Interviewer: The target is a nucleotidyltransferase domain-containing protein from Trichlorobacter.

Target sequence: MVTQEIRDIVIRLVDAVSTKGVHVDKALLYGSFATGKQTVDSDLDIAIISSDFGRDRFNEGKMLMQLAWRIDARLHPVPVSADSYKNDTWVPLIHEIREHGVEVA

Starting nanobody: QVQLAETGGGLVQPGGARTLSCAASESNAKFSAMGWYRQAPGKPRELVAEILRSGTTYYGDSLKGRFTISRDNAANTVNLQMNNLAPEDTALYYCNAAGLKSLELERYWGQGTQVTVSS

Computed backbone of the complex, before any changes:
């Protein structure tokens, strides 16, 4: 179960990303927090799905990390294009997000 | 000073439907998120539905697509359409709005409106 604390952290990130002009289609929590196996050292793994991603992966990732760092040190965001999320189901990361991700925004 | 006013509660028969409405004293655009939570007697408050400033929606796990949240910008309201209601949906339903202040979310709550599904 995703706690209110975690949901609020994700809302802050999604709002910040949207303010940068990126249309967020959805945000999914994955990894240990999604399965309930988190420890005190666990990252908050979150996939940001957007049709605006996929054109410049380095700068997209950099922007997400810069926003995330100012919100919560545990955040580990990854940019995922809407096309990749829909079509790249054989890619292990995409498969995990689609099969085990918890939509949190 | 943010004020939220819920309407639309009441008694309903099983299988029935209800629309809850929440009017905010400030523009919906000021909030990062608006939504609905509920609390049944003896249970913790739980998320029902939430809509972000971006338009992204999120629903609580137990609702199975029976509820729909929407925003009416002309009326400055956030609405919850509830369908196929069952006794387990009996609860006090709270409107909630959240906005950023210094990178922290501040959450504002309405007084709540009771929805009672009689068996």
């Amino acid at each position: 179960m995703v706690t209110q604390e975690i949901r609020d952290i994700v809302i802050r990130l999604v709002d910040a990303v949207s303010t940068k002009g990126v249309h967020v289609d959805k945000a999914l929590l994955y990894g240990s927090f999604a399965t309930g196996k988190q420890t005190v050292d666990s990252d908050l793994d979150i996939a940001i799905i957007s049709s605006d991603f996929g054109r410049d992966r380095f700068n997209e990732g950099k922007m997400l990390m810069q926003l995330a760092w100012r919100i919560d040190a545990r955040l580990h965001p990854v940019p995922v294009s809407a096309d990749s999320y829909k079509n790249d189901t054989w890619v292990p990361l995409i498969h995990e997000i689609r099969e085990h991700g918890v939509e949190v925004a | 000073q943010v004020q939220l006013a819920e309407t639309g509660g009441g008694l309903v028969q099983p299988g029935g439907a209800r629309t809850l409405s929440c009017a905010a004293s400030e523009s919906n655009a000021k909030f990062s998120a608006m939504g609905w939570y509920r609390q049944a007697p003896g249970k913790p408050r739980e998320l029902v539905a939430e809509i972000l400033r971006s338009g992204t929606t999120y629903y609580g796990d137990s609702l199975k697509g029976r509820f729909t949240i929407s925003r009416d910008n002309a009326a400055n309201t956030v609405n919850l359409q509830m369908n196929n209601l069952a006794p387990e949906d009996t609860a006090l339903y709270y409107c909630n709005a959240a906005g950023l202040k210094s990178l922290e979310l501040e959450r504002y709550w309405g007084q709540g409106t009771q929805v009672t599904v009689s068996s």

Designer: All structures and binding effects here are predicted by a model, not measured in a laboratory.

Interviewer: Numbering sequentially along each chain, does the nanobody's A33M/L103Y variant hold the target more tightly?

Designer: Seemingly not; its predicted grip loosens. A33 in CDR1 lies against target I11, while L103 in CDR3 touches target R70 and hydrogen-bonds to R12 through its backbone. Bulkier replacements may crowd these spots, but the variant has no reliable pose to inspect.

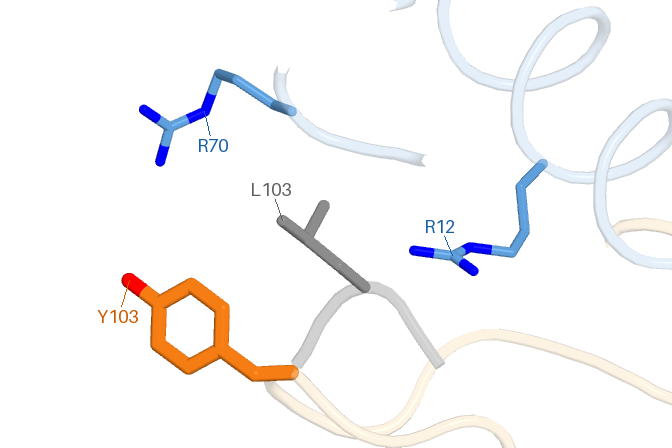
L103Y near target R12 and R70, with the old side chain gray, the new one orange and target residues blue. Here and below, any dashes link polar atoms that lie close in one sampled model; the text counts only contacts that most of the models share.

Interviewer: Say whether S32G/S54G raises binding.

Designer: It doesn't; predicted binding falls. S32 in CDR1 hydrogen-bonds to target D15, whereas S54 in CDR2 has no steady partner. Glycines remove that hydroxyl and may loosen both loops. The pose becomes uncertain, and the starting design remains the template.

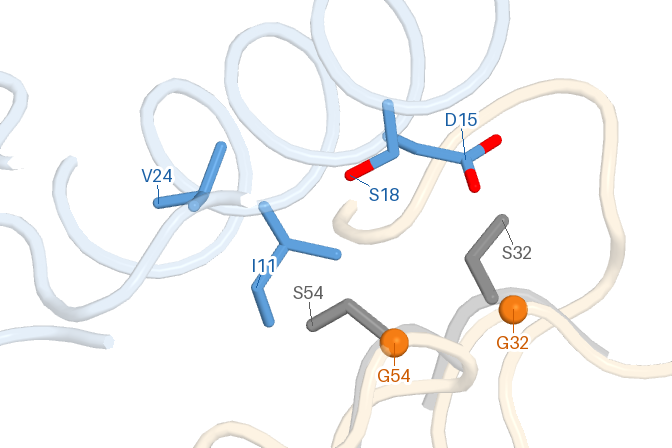
S32G/S54G with target I11, D15, S18 and V24.

Interviewer: How does S54L/S102D affect the bound state?

Designer: It is greatly stabilised in the model, so this becomes the template. L54 reaches target V24, K26 and A105, plausibly covering nonpolar surface that serine leaves open. D102 in CDR3 finds no steady partner, though nearby L100 and L103 gain target A16 and I71. The step doesn't separate the two changes.

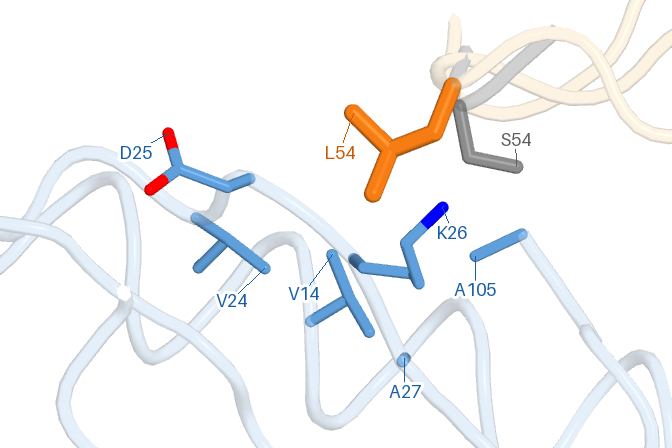
S54L with target V24, K26 and A105.

Interviewer: Does T56V/L105Y tighten the hold?

Designer: Seemingly not; the predicted grip is far looser. T56 in CDR2 hydrogen-bonds to the backbone of target A105, and L105 in CDR3 rests against target D8, I11 and R12. Valine lacks the hydroxyl and tyrosine may be too large, but with no dependable pose, either could be responsible.

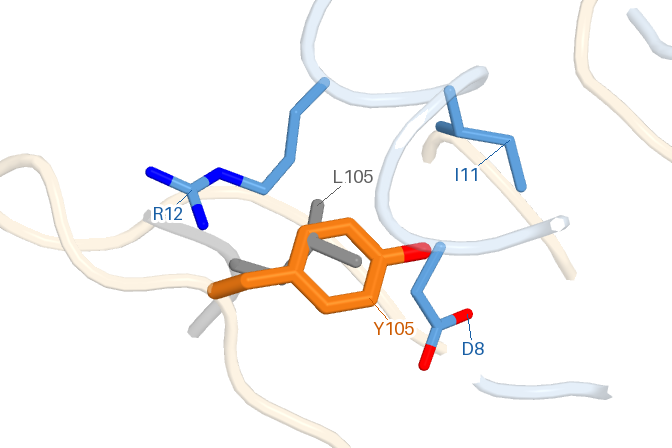
L105Y with target D8, I11 and R12.

Interviewer: Does L54E/G55T raise binding?

Designer: No, predicted binding drops sharply. E54 gives up leucine's contacts, and T55 loses glycine's faint touch on target A105. Nearby, the binder's R53 trades its salt bridge with target D15 for other contacts. A charge probably suits the patch around target V24 poorly, though losing glycine could also reshape CDR2.

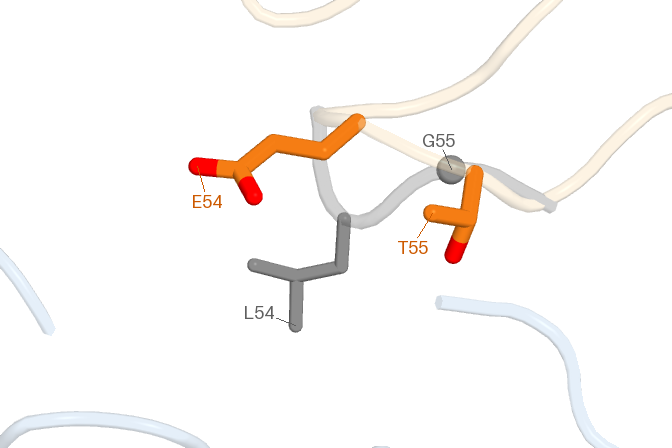
L54E/G55T, with no target residue close enough to draw.

Interviewer: How would you characterise the impact of T56I/R107Q?

Designer: The modelled complex is strongly destabilised, with no clear pose. Isoleucine removes the hydroxyl facing target A105, and glutamine cannot reproduce the salt bridge from R107 in CDR3 to target D8. Losing that charge pair is one plausible cause.

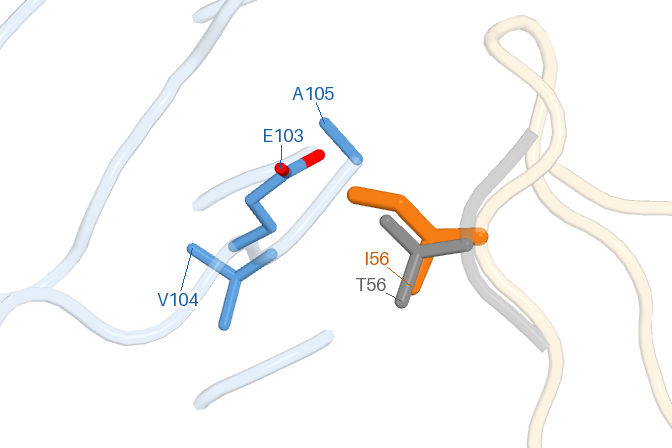
T56I with target E103, V104 and A105.

Interviewer: Does S32N/R53I hold on more tightly?

Designer: Seemingly not; the expected grip is much weaker. Both original residues engage target D15, serine by a hydrogen bond and arginine by a salt bridge. Disturbing both may leave that acid poorly partnered, although the model settles on no pose.

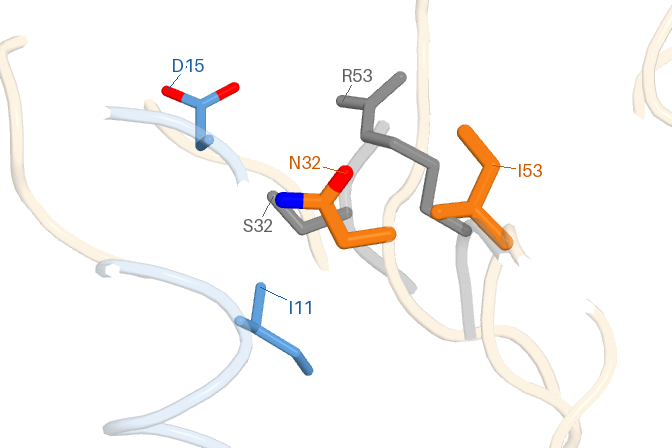
S32N/R53I with target I11 and D15.

Interviewer: Say whether T56A/T57I raises binding.

Designer: It does in the prediction, and both changes enter the template. A56 keeps the backbone-to-backbone hydrogen bond with target A105 and also touches V104, so threonine's hydroxyl appears dispensable. Position 57 has no steady contact before or after, and its share is unknown.

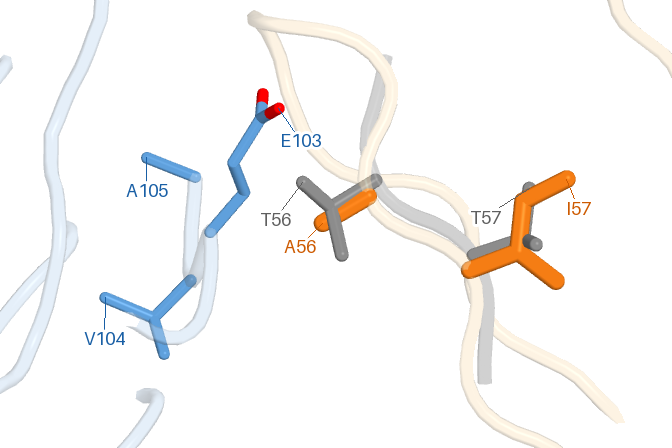
T56A/T57I with target E103, V104 and A105.

Interviewer: What does A29F do to the bound state?

Designer: It is greatly destabilised in the model. Neither residue at this CDR1 position steadily touches the target, and CDR2 even gains contacts, so the interface doesn't explain the loss.

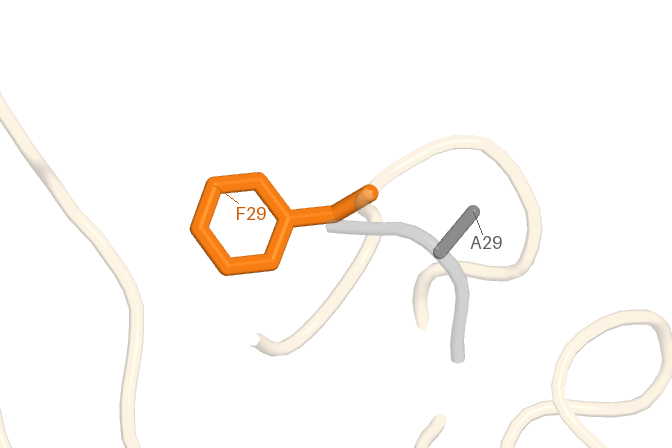
A29F, with no target residue close enough to draw.

Interviewer: Does R53T grip more tightly?

Designer: Seemingly not; the predicted hold loosens. The salt bridge with target D15 disappears, and threonine merely grazes target A105. This lone change suggests that arginine's reach and charge matter here.

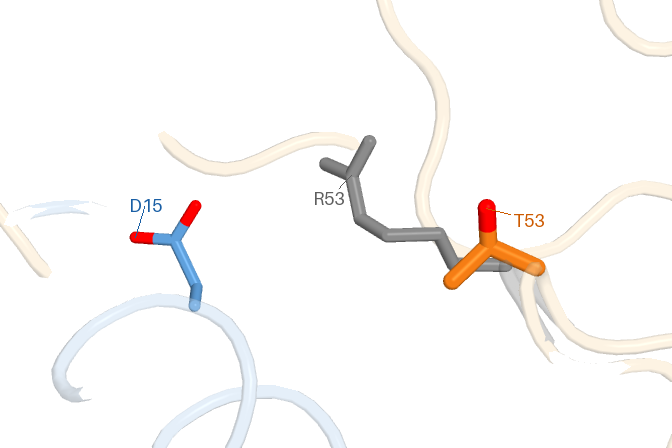
R53T with target D15.

Interviewer: Does A56R/G99R raise binding?

Designer: It is predicted to, and it becomes the template. R56 still lies against target V104 and A105, without alanine's backbone hydrogen bond. The binder's Y58 gains packing and a hydrogen bond with V104, while L54 loses target K26 and A105. R99 in CDR3 has no steady contact. CDR2 may sit better along the target's strand, but neither change can be credited alone.

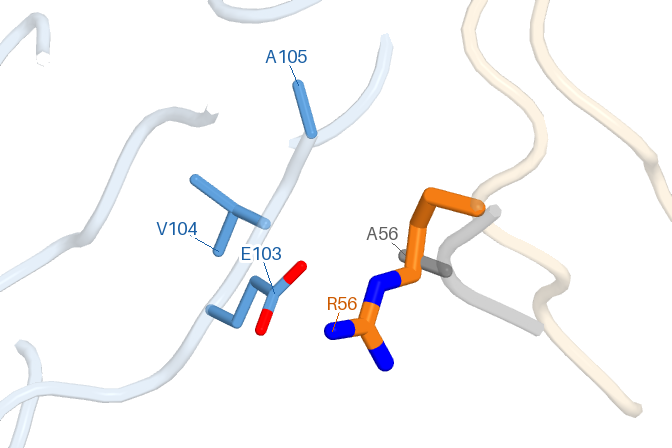
A56R with target E103, V104 and A105.

Interviewer: How would you characterise R53S/Y58D?

Designer: The computed bound state is destabilised. S53 reaches target D15 with only a hydrogen bond. D58 forms a salt bridge with target R7 but loses tyrosine's contacts with V2 and V104. The new charge pair apparently cannot repay those losses.

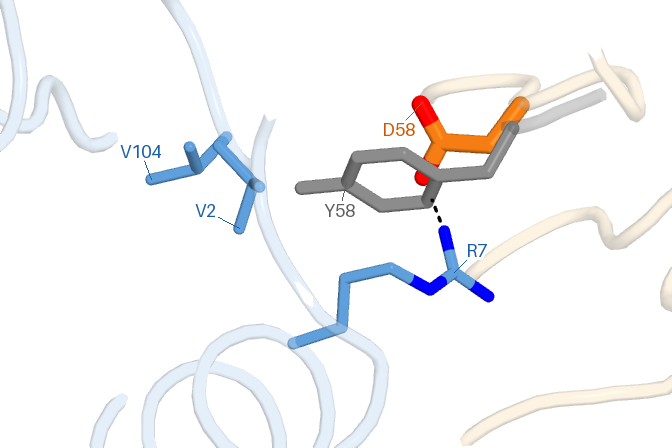
Y58D with target V2, R7 and V104.

Interviewer: Does R56H/L103E hold on more tightly?

Designer: Seemingly not; its predicted grip slackens. H56 adds contact with target E103. The binder's new E103 forms a salt bridge with target R70 but gives up leucine's contact with I71. That nonpolar packing may be worth more, though histidine could share the blame.

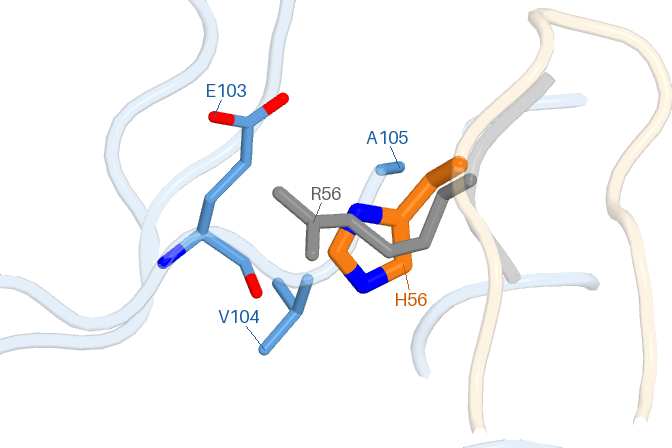
R56H with target E103, V104 and A105.

Interviewer: Say whether R56Y raises binding.

Designer: It does, by prediction, and it joins the template. Tyrosine lies across target E103, V104 and A105 and hydrogen-bonds to the E103 backbone, while the binder's Y58 gains target I11. A broad ring seems to cover this strand better than a flexible arginine.

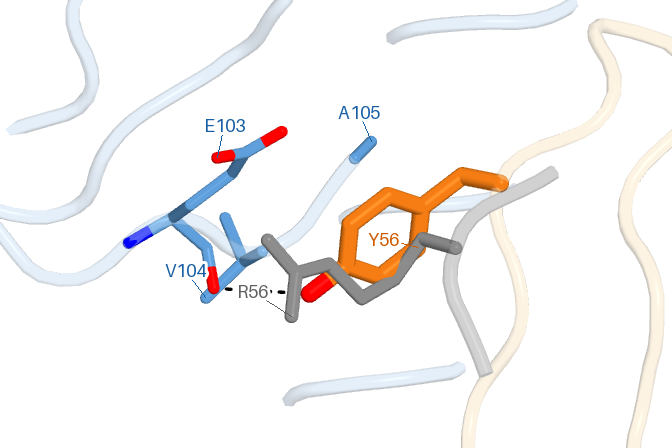
R56Y with target E103, V104 and A105.

Interviewer: What is the impact of Y56F?

Designer: The modelled bound state is essentially unaltered, so tyrosine stays. Phenylalanine touches the same three target residues without the hydrogen bond, suggesting that the ring matters more than the hydroxyl.

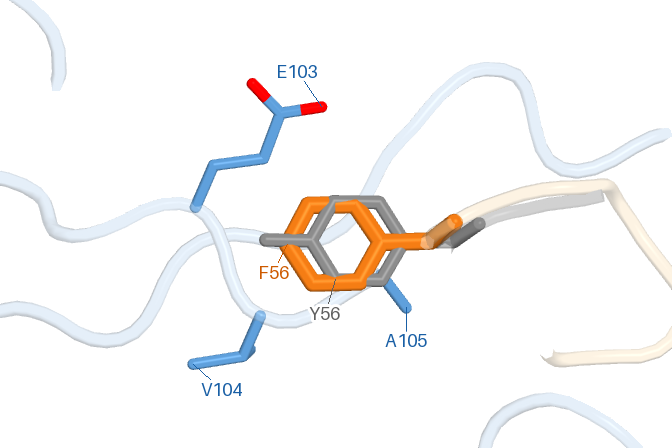
Y56F with target E103, V104 and A105.

Interviewer: Does L100I/R107A tighten the grip?

Designer: Seemingly not; the predicted hold is far weaker, and the pose is unresolved. L100 fits against target R12, D15 and A16, where isoleucine's earlier branch may sit awkwardly. Alanine also removes the salt bridge to target D8, so the two effects are entangled.

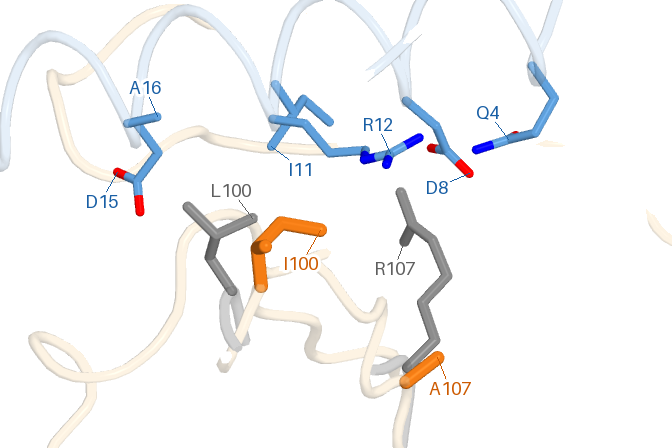
L100I/R107A with target D8, R12, D15 and A16.

Interviewer: Does E104S raise binding?

Designer: No, predicted binding is about flat, and the template stands. E104 in CDR3 forms a salt bridge with target R12, which serine only brushes. That pair seems to contribute little, perhaps because water competes for both charges.

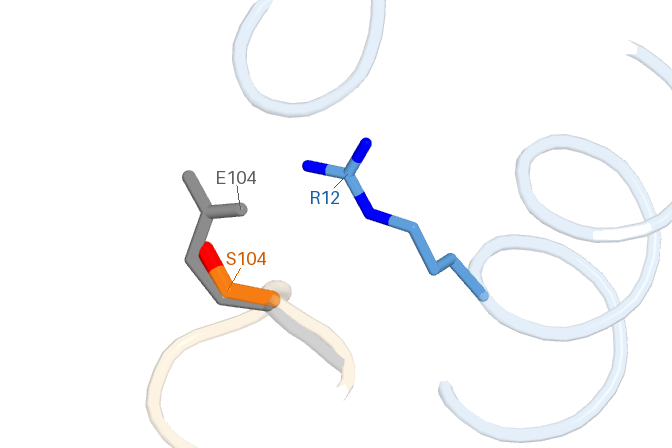
E104S with target R12.

Interviewer: How would you characterise the impact of Y58P/L100P?

Designer: The bound state is heavily destabilised in the model. P58 keeps target R7 but loses I11 and V104, while P100 retains only target D15. Prolines offer less surface and constrain the backbone, which probably hurts both loops.

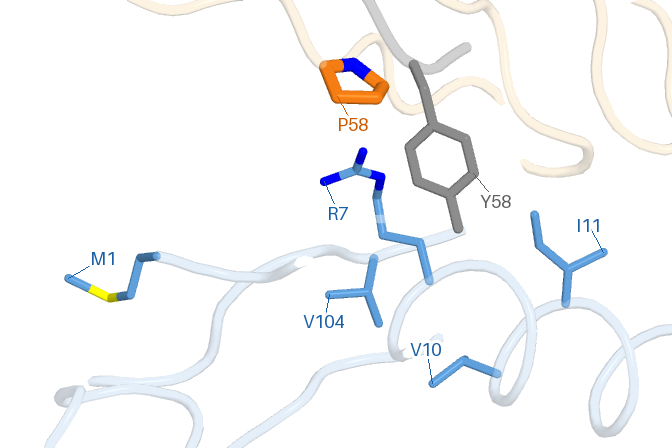
Y58P with target R7, I11 and V104.

Interviewer: Which design comes out best?

Designer: The template from the R56Y step, which carries S54L/T56Y/T57I/G99R/S102D relative to the start. It has a confidently modelled interface and is predicted to bind far better than the starting nanobody.

Final sequence: QVQLAETGGGLVQPGGARTLSCAASESNAKFSAMGWYRQAPGKPRELVAEILRLGYIYYGDSLKGRFTISRDNAANTVNLQMNNLAPEDTALYYCNAARLKDLELERYWGQGTQVTVSS

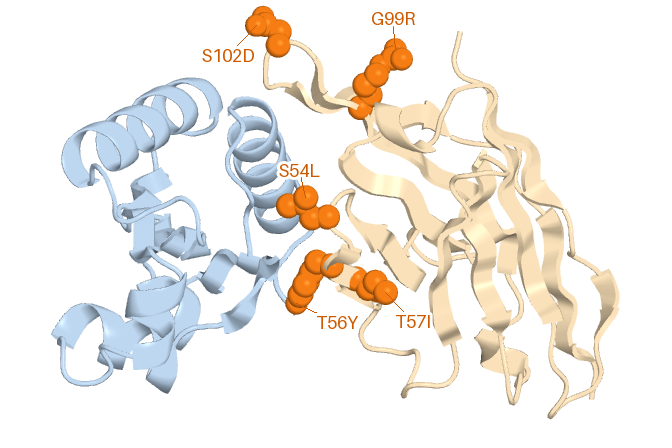
The final complex, with the target pale blue, the binder pale orange and the changed side chains as orange spheres.

Interviewer: What does this target want from a binder?

Designer: The predictions favor nonpolar cover of the target's helix around I11, flanked by polar partners for its acids. Binder L52, L100 and L105 supply the cover, and L103 extends it to target L67, R70 and I71. R53 and S32 meet target D15, and R107 meets D8. Arginine at 53 has direct support, while every variant lacking R107 fares much worse but carries another change too.

Along the target's strand from E103 to A105, the predictions favor tyrosine or phenylalanine at binder position 56, beside Y58, with L54 reaching target V24. Framework Y37 and L47 meet target Q4 and R7. D102 pairs with target R70 in the final model, though its own worth is untested, and E104's salt bridge looks optional.

They disfavor shortening R53 and placing phenylalanine at 29. Less certainly, because those changes come in pairs, they disfavor prolines at 58 and 100 and trading the packing residues at 54, 58 or 103 for acids, even where a new salt bridge forms.